Nanobody Edits Against a Putative Quinol Monooxygenase from Vitreimonas

The target is a putative quinol monooxygenase from Vitreimonas; the sequence used may be one domain of it.

Target sequence: MVWEVLREPHPSKSAHSAAVCLVVRAEARNGAEERVGKLLREFAYQVRNDELGCDSYVVTRLMGADGHFAAHARFVDFTAFRAHGETEHLESLLDRLTPLLASPFSMEIYFEL

Starting nanobody, numbered sequentially from its first residue: QVQLVESGGGLVQAGGSLRLSCAASGSTFSILYMGWYRQAPGKQRDFLAVITADGNPSYADSVKGRFTISRDNAKNTAYLQMNSLKVEDTAVYYCAALDERSPSTKYWGQGTQVTVSS

The two are predicted to dock like this:
Amino acid sequence: MVWEVLREPHPSKSAHSAAVCLVVRAEARNGAEERVGKLLREFAYQVRNDELGCDSYVVTRLMGADGHFAAHARFVDFTAFRAHGETEHLESLLDRLTPLLASPFSMEIYFEL
Amino acid sequence: QVQLVESGGGLVQAGGSLRLSCAASGSTFSILYMGWYRQAPGKQRDFLAVITADGNPSYADSVKGRFTISRDNAKNTAYLQMNSLKVEDTAVYYCAALDERSPSTKYWGQGTQVTVSS
Repeated sequence: MVWEVLREPHPSKSAHSAAVCLVVRAEARNGAEERVGKLLREFAYQVRNDELGCDSYVVTRLMGADGHFAAHARFVDFTAFRAHGETEHLESLLDRLTPLLASPFSMEIYFEL
Repeated sequence: QVQLVESGGGLVQAGGSLRLSCAASGSTFSILYMGWYRQAPGKQRDFLAVITADGNPSYADSVKGRFTISRDNAKNTAYLQMNSLKVEDTAVYYCAALDERSPSTKYWGQGTQVTVSS
């Protein structure tokens, strides 16, 4: 799913030059809440320090629900967002995170207006 | 292999300005995204600014309005103009580059010290 979105042909040139905002939601399996949180915090740090095209990556926990997380990210353009999808650290995160989730994570991708 | 060399760091009074330069070699400069990070003692490295190969800049909130990133493709150089400097801007400043052909690979400079005195 995520990789298919990242591999699709680019939208129009004007949309291609716009910043890309990402909202990700993840629900940890019962008992995995702290492990998921740790992985997501470490990943956010990696993205902010290793991906020049990412200018913001913030991980949050739902108020009142310890096992529900969201990430909010901004990439400077679609090229930077596609680069994010091709990183080894994203692949590593997905391998380590997937067994800890109660359901597949959700991802919404927006062009900044 | 891209090689990056920063220059322009030094000692400056609070309220002052500095311009950092980052000279790039070893790749076609016009396809590089160029950026700046900084790291203060005992702190994690912080993103500051990036300019795309097309010349579109973006900034961390902490430096918007005070710092300006730019590029001169004829000189294979990116710049960080830092105005209204504060003591909290004291750090080692690093240039970074991303080649849009291989965007998972990032290159770093050696760093240049900026010290802001009160």

Every structure and every effect described here is computed, and none has been checked by experiment.

The first design combines three swaps in the starting nanobody, which serves as the baseline: G35Y in CDR1, and S104A and K106R in CDR3. G35 only grazes the target's L52, and S104 has no lasting contact. K106 does more: its side chain hydrogen-bonds to the backbone of target N49 and D50, and it lies against D50 and forms a salt bridge with it. Predicted affinity is far lower, and the baseline stays. The model finds no reliable placement for the new side chains. Arginine keeps the positive charge of K106, so the bulk of tyrosine in place of glycine may be the larger problem, but the three swaps are not separated.

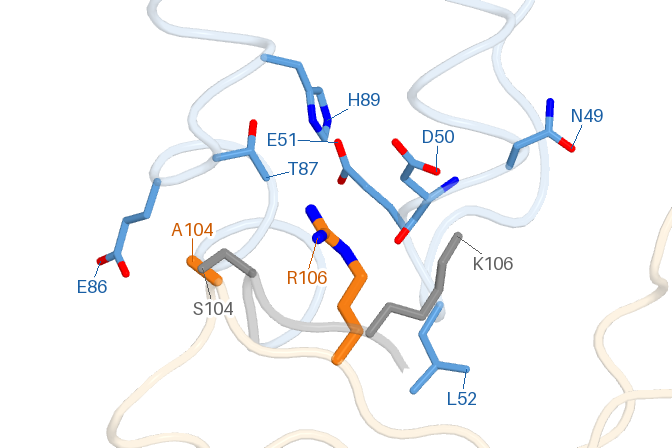
Close-up of K106R and S104A near target residues N49, D50, L52 and T87, with the old side chains in gray, the new ones in orange and the target in blue. The close-ups each come from a single predicted structure, whose polar contacts are dashed; the text counts only contacts that most of the models share.

The next design makes one swap, S58D, at the end of CDR2. S58 hydrogen-bonds to two target residues, D55 and R74. Computed binding goes down sharply, and the baseline is kept. No dependable contacts can be read for D58. A likely reason is charge: aspartate brings a negative group close to the target's own D55, and the nearby R74 does not appear to make up for it.

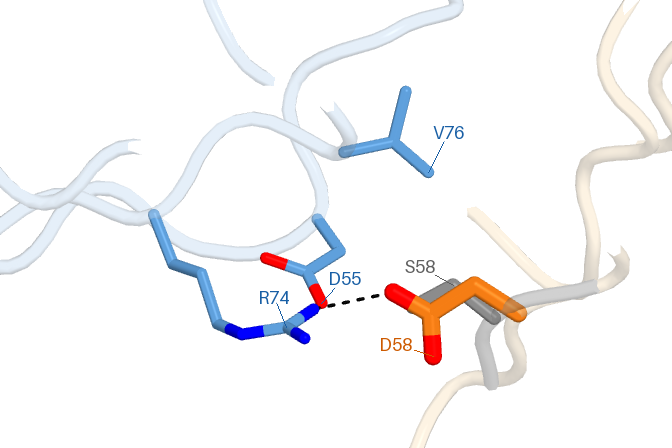
Close-up of S58D near target residues D55, R74 and V76.

Three swaps come together in the following design: V50M and T52I in CDR2, and A97I in CDR3. V50 packs against target L52, T52 packs against target V76, and A97 touches L52 only lightly. The set is expected to reduce affinity by a large margin, so the baseline does not change. The model is unsure where any of the three new side chains goes. All three are larger than the ones they replace, and the added bulk may not fit against L52 and V76, though the result cannot be pinned on one of them.

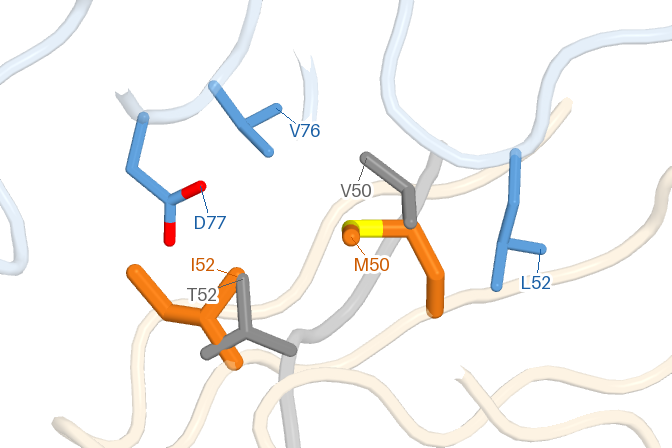
Close-up of V50M and T52I near target residues L52, V76 and D77.

S104G is tested alone in the next design, at the CDR3 position where serine has no steady partner on the target. Predicted affinity is essentially unchanged, and the baseline is retained. G104 comes only marginally near target A83. Elsewhere, Y33 gains packing on target T79, Y37 on N49 and P103 on E86. Because the serine side chain was not holding anything, removing it probably costs little.

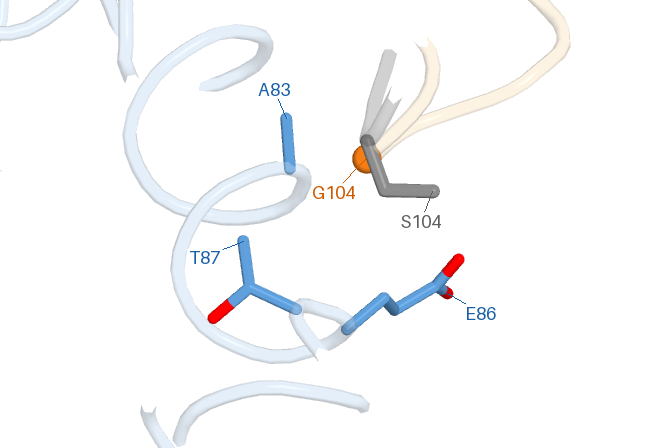
Close-up of S104G near target residues A83, E86 and T87.

Two CDR3 swaps follow, L98F and E100D. L98 packs against target L52, while E100 has only a faint contact with target T79. The pair is predicted to destabilize the complex, by a plain rather than a large margin, and the baseline remains in place. Neither new side chain is placed with confidence. Phenylalanine is as greasy as leucine but bulkier, which may suit the space beside L52 less well; the shorter acid at 100 could also contribute.

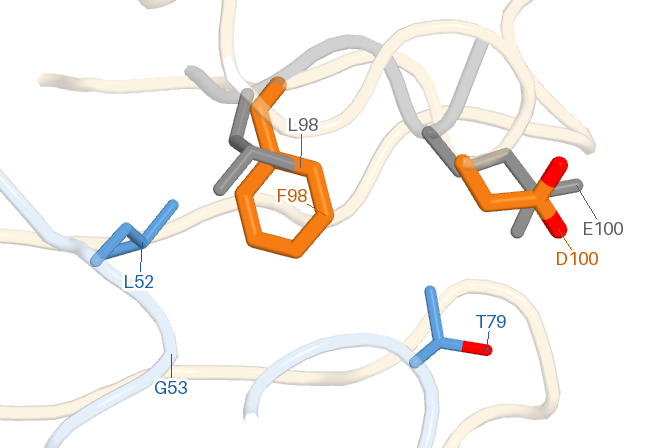
Close-up of L98F and E100D near target residues L52, G53 and T79.

The next design returns to position 104 with S104N as its only swap, replacing the serine that lacks a steady target contact. Predicted affinity is higher, and this design becomes the baseline. N104 packs on target T87 and E88, and its side chain hydrogen-bonds to the backbone of E88. Y33 also gains packing on L52, and E100 on A80 and A83, while K106 loses its hydrogen bond to the backbone of D50. Asparagine's larger polar side chain probably reaches a partner that serine does not.

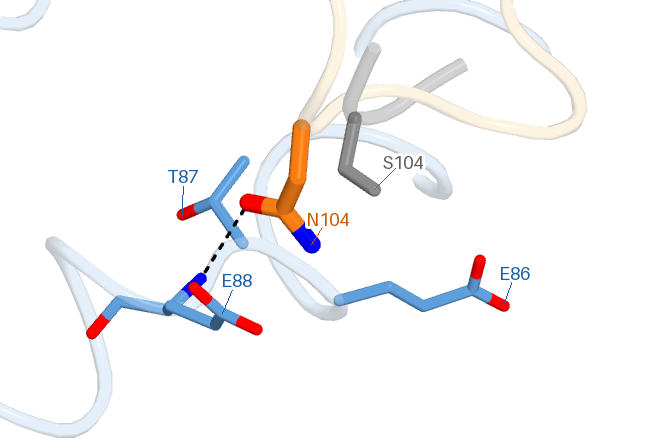
Close-up of S104N near target residues E86, T87 and E88.

From this new baseline, one design joins G35V in CDR1 to N104H in CDR3. G35 brushes target L52, and N104 holds the contacts with T87 and E88 just described. Computed binding falls a long way, and the baseline is unchanged. The model gives no trustworthy position for either new residue. Histidine is polar but bulkier than asparagine, and valine adds a branched side chain where glycine has none; either could disturb the fit.

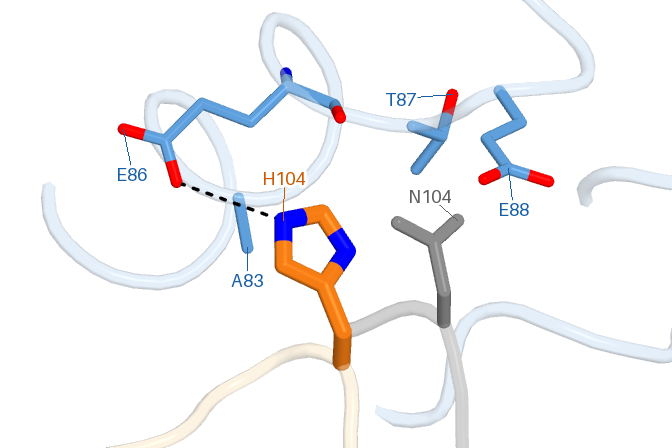
Close-up of N104H near target residues A83, E86, T87 and E88.

Another pair is G35S with L98Y. The glycine sits lightly by target L52, and the leucine packs on that same residue. The pair is predicted to destabilize the complex strongly, leaving the baseline as it was. The new contacts are too uncertain to describe. Tyrosine is larger than leucine and carries a polar hydroxyl, a doubtful match for the hydrophobic L52, but the serine at 35 cannot be ruled out as a cause.

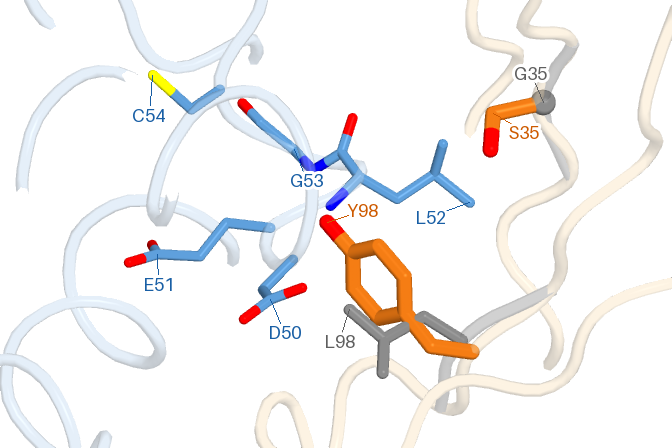
Close-up of L98Y and G35S, laid onto the earlier design's pose, near target residues D50, L52 and G53.

The following design carries S58L in CDR2 with A96Y and A97N in CDR3. S58 hydrogen-bonds to target D55 and R74, while both alanines have only slight contact with target L52. Predicted affinity is much lower, and the baseline holds. None of the three replacements settles into a clear position. Leucine cannot form the hydrogen bonds that serine makes with D55 and R74, which probably matters, although the two larger CDR3 residues may do harm as well.

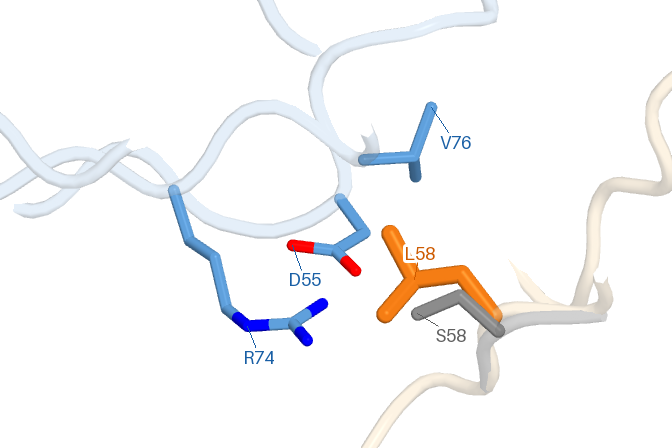
Close-up of S58L, laid onto the earlier design's pose, near target residues D55, R74 and V76.

Next come Y33E in CDR1, T52V in CDR2 and A96I in CDR3. Y33 packs on target L52, V76 and D77 and hydrogen-bonds to D77; T52 packs on V76; A96 lies at the edge of L52. The combination is expected to reduce affinity greatly, and the baseline is not replaced. Contacts for the new residues cannot be assigned. Glutamate would put a negative charge near the negative D77 and give up the aromatic ring, a plausible main cost, but one that is not isolated.

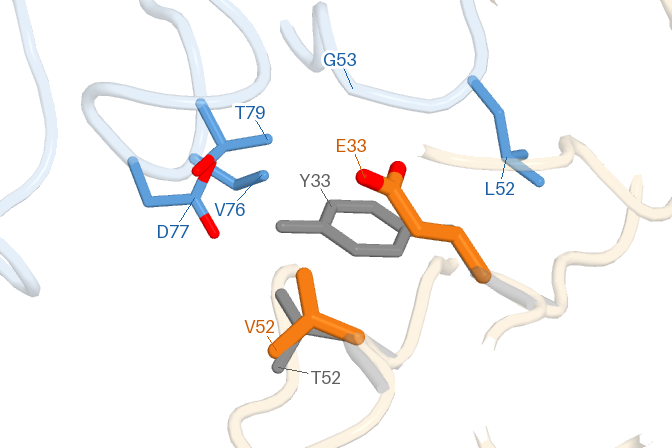
Close-up of Y33E and T52V, laid onto the earlier design's pose, near target residues L52, V76, D77 and T79.

A further design has G35A in CDR1 together with L98F and N104S in CDR3. G35 scarcely meets target L52, L98 packs on it, and N104 packs on T87 and E88 and hydrogen-bonds to the backbone of E88. Computed binding drops heavily, so the baseline continues. The model does not commit to a placement for the new side chains. Going back to serine at 104 probably forfeits the contacts gained with asparagine, but that alone is unlikely to explain so large a fall.

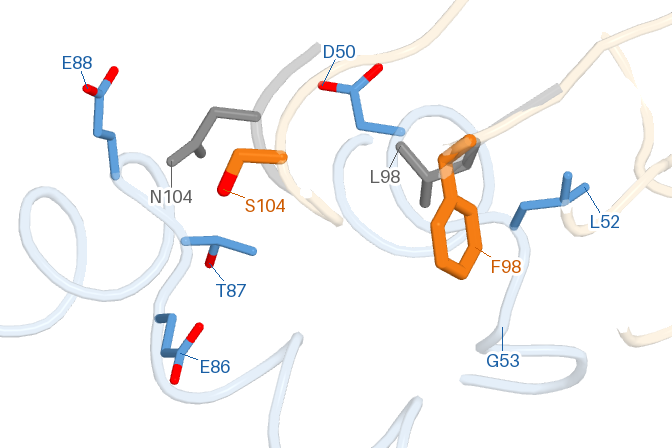
Close-up of N104S and L98F, laid onto the earlier design's pose, near target residues L52, T87 and E88.

Y33L, G35L and N104G are then combined. Y33 supplies packing on target L52, V76 and D77 plus a hydrogen bond to D77, G35 is a minor neighbor of L52, and N104 contacts T87 and E88. The trio is predicted to destabilize the complex severely, and the baseline stays. No new contact can be stated with confidence. Leucine at 33 is hydrophobic but lacks the hydroxyl and the ring of tyrosine, and glycine at 104 has no side chain to bond with; the shares of the loss are unknown.

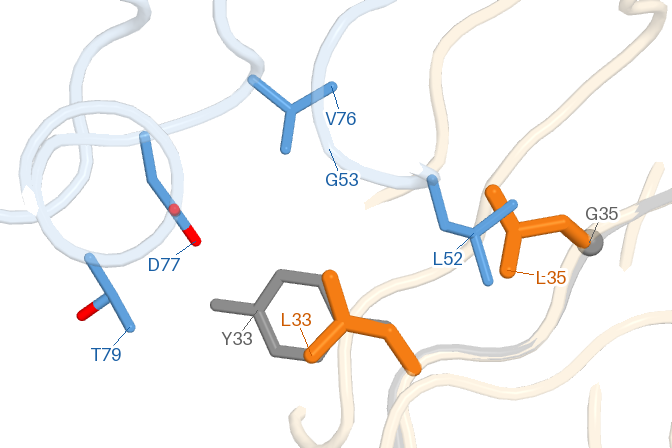
Close-up of Y33L and G35L, laid onto the earlier design's pose, near target residues L52, V76 and D77.

The next two swaps are N56R in CDR2 and L98S in CDR3. N56 has no steady contact with the target, and L98 packs on target L52. Together they are expected to enhance affinity, and the design takes over as the baseline. R56 packs on target S17, hydrogen-bonds through its side chain to the backbone of S17 and V76, and forms a salt bridge with D77. S98 still packs on L52. The backbone of binder R45 gains a hydrogen bond to target Y45 and P103 packs on E86, while E100 loses T79, A80 and A83. A positive charge beside D77 is a likely source of the gain, though the part played by L98S is not separated.

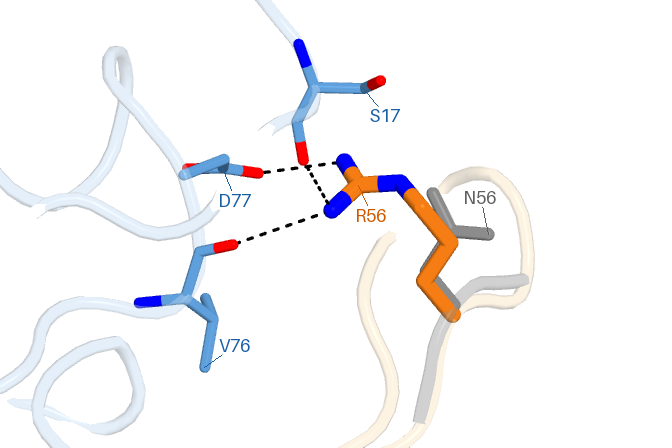
Close-up of N56R near target residues S17, V76 and D77.

A53L, also in CDR2, is tried alone on this baseline. A53 has no lasting contact with the target. Predicted affinity is lower, and the baseline is kept. L53 finds no steady contact either. Y33 gains packing on target G53 and A80 and a side-chain hydrogen bond to the backbone of A80, but R45 loses its bond to target Y45, P103 its packing on E86, and N104 its bond to the backbone of E88. These mixed changes do not fully explain the result.

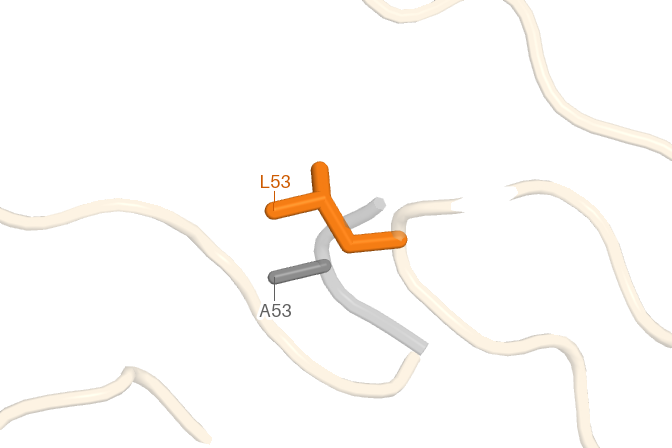
Close-up of A53L, with no target residue close enough to be drawn.

V50F is another single swap in CDR2, at the valine that packs on target L52. The change is predicted to destabilize the complex by a large margin, and the baseline stands. F50 has no reliably modelled contacts. Both residues are hydrophobic, so size is the likelier difficulty: the ring is much bulkier than valine.

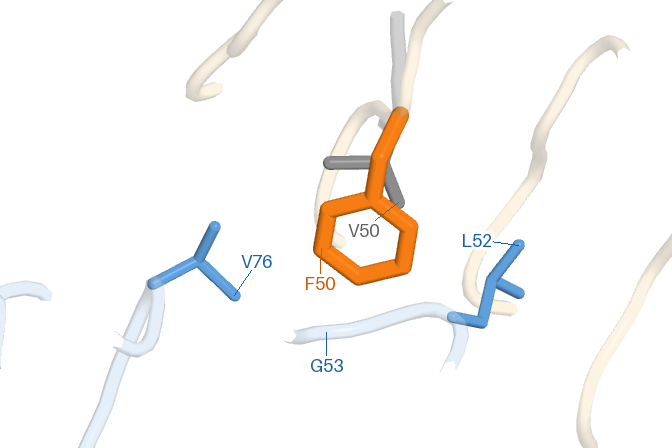
Close-up of V50F near target residues L52, G53 and V76.

The last design brings A53L together with S98A and K106N. A53 has no steady contact, S98 packs on target L52, and K106 packs on D50 and hydrogen-bonds to the backbone of N49. Predicted affinity is higher, and this design replaces the baseline. The side chain of N106 hydrogen-bonds to the backbone of N49, D50 and L52, its own backbone bonds to that of D50, and it packs on D50 and L52. A98 is only slightly in contact with L52, and L53 has no steady partner. Y33 again gains G53 and A80, while R56 loses its salt bridge with D77, P103 its packing on E86, and N104 its bond to the backbone of E88. Asparagine's compact polar side chain probably suits the exposed backbone around D50. Since A53L alone lowers predicted affinity, the gain more likely comes from the other swaps or from the combination.

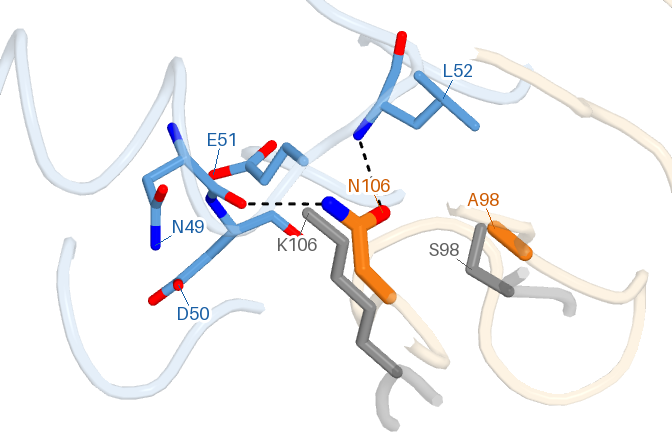
Close-up of K106N and S98A near target residues N49, D50, E51 and L52.

This last design is the best overall, with predicted affinity far higher than that of the starting nanobody. It carries N56R, S104N, A53L, L98A and K106N.

Final sequence: QVQLVESGGGLVQAGGSLRLSCAASGSTFSILYMGWYRQAPGKQRDFLAVITLDGRPSYADSVKGRFTISRDNAKNTAYLQMNSLKVEDTAVYYCAAADERSPNTNYWGQGTQVTVSS

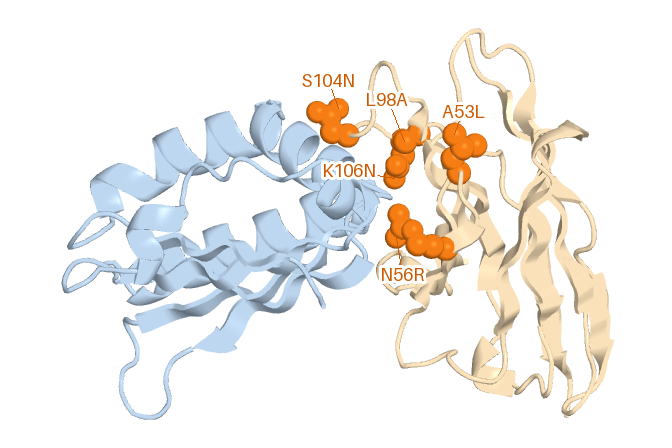
The whole final complex, with the target in pale blue, the binder in pale orange and the side chains that differ from the start as orange spheres.

Taken together, the predictions favor a binder that meets this target with compact polar side chains where target backbone is open to hydrogen bonding, and with modest hydrophobic ones around the target's L52. Asparagine at 104 has the clearest support, because it raises predicted affinity on its own where glycine makes no difference. Asparagine at 106 looks favorable for the same kind of reason, but it was tested only alongside other swaps. Arginine at 56 suits the neighborhood of target S17, V76 and D77, with the same reservation, and it keeps its bonds to the backbone of S17 and V76 even when the salt bridge is lost.

Tyrosine at 33 is worth keeping: it combines packing with hydrogen bonding, and both designs that replace it do much worse, though each contains other changes. Valine at 50 should stay small, since phenylalanine alone is strongly unfavorable. Serine at 58 should remain a small, uncharged hydrogen-bonding residue; aspartate alone is costly, and leucine fails within a group. At 98, serine and alanine appear in improved designs while phenylalanine and tyrosine appear only in weaker ones, which hints that small is better there.

Glycine at 35 is best left alone, with some doubt: five different replacements all sit in much weaker designs, but none was tried by itself. The same caution covers threonine at 52 and the alanines at 96 and 97. The main things to avoid are added bulk facing L52 and negative charge near the target's D55 and, probably, D77.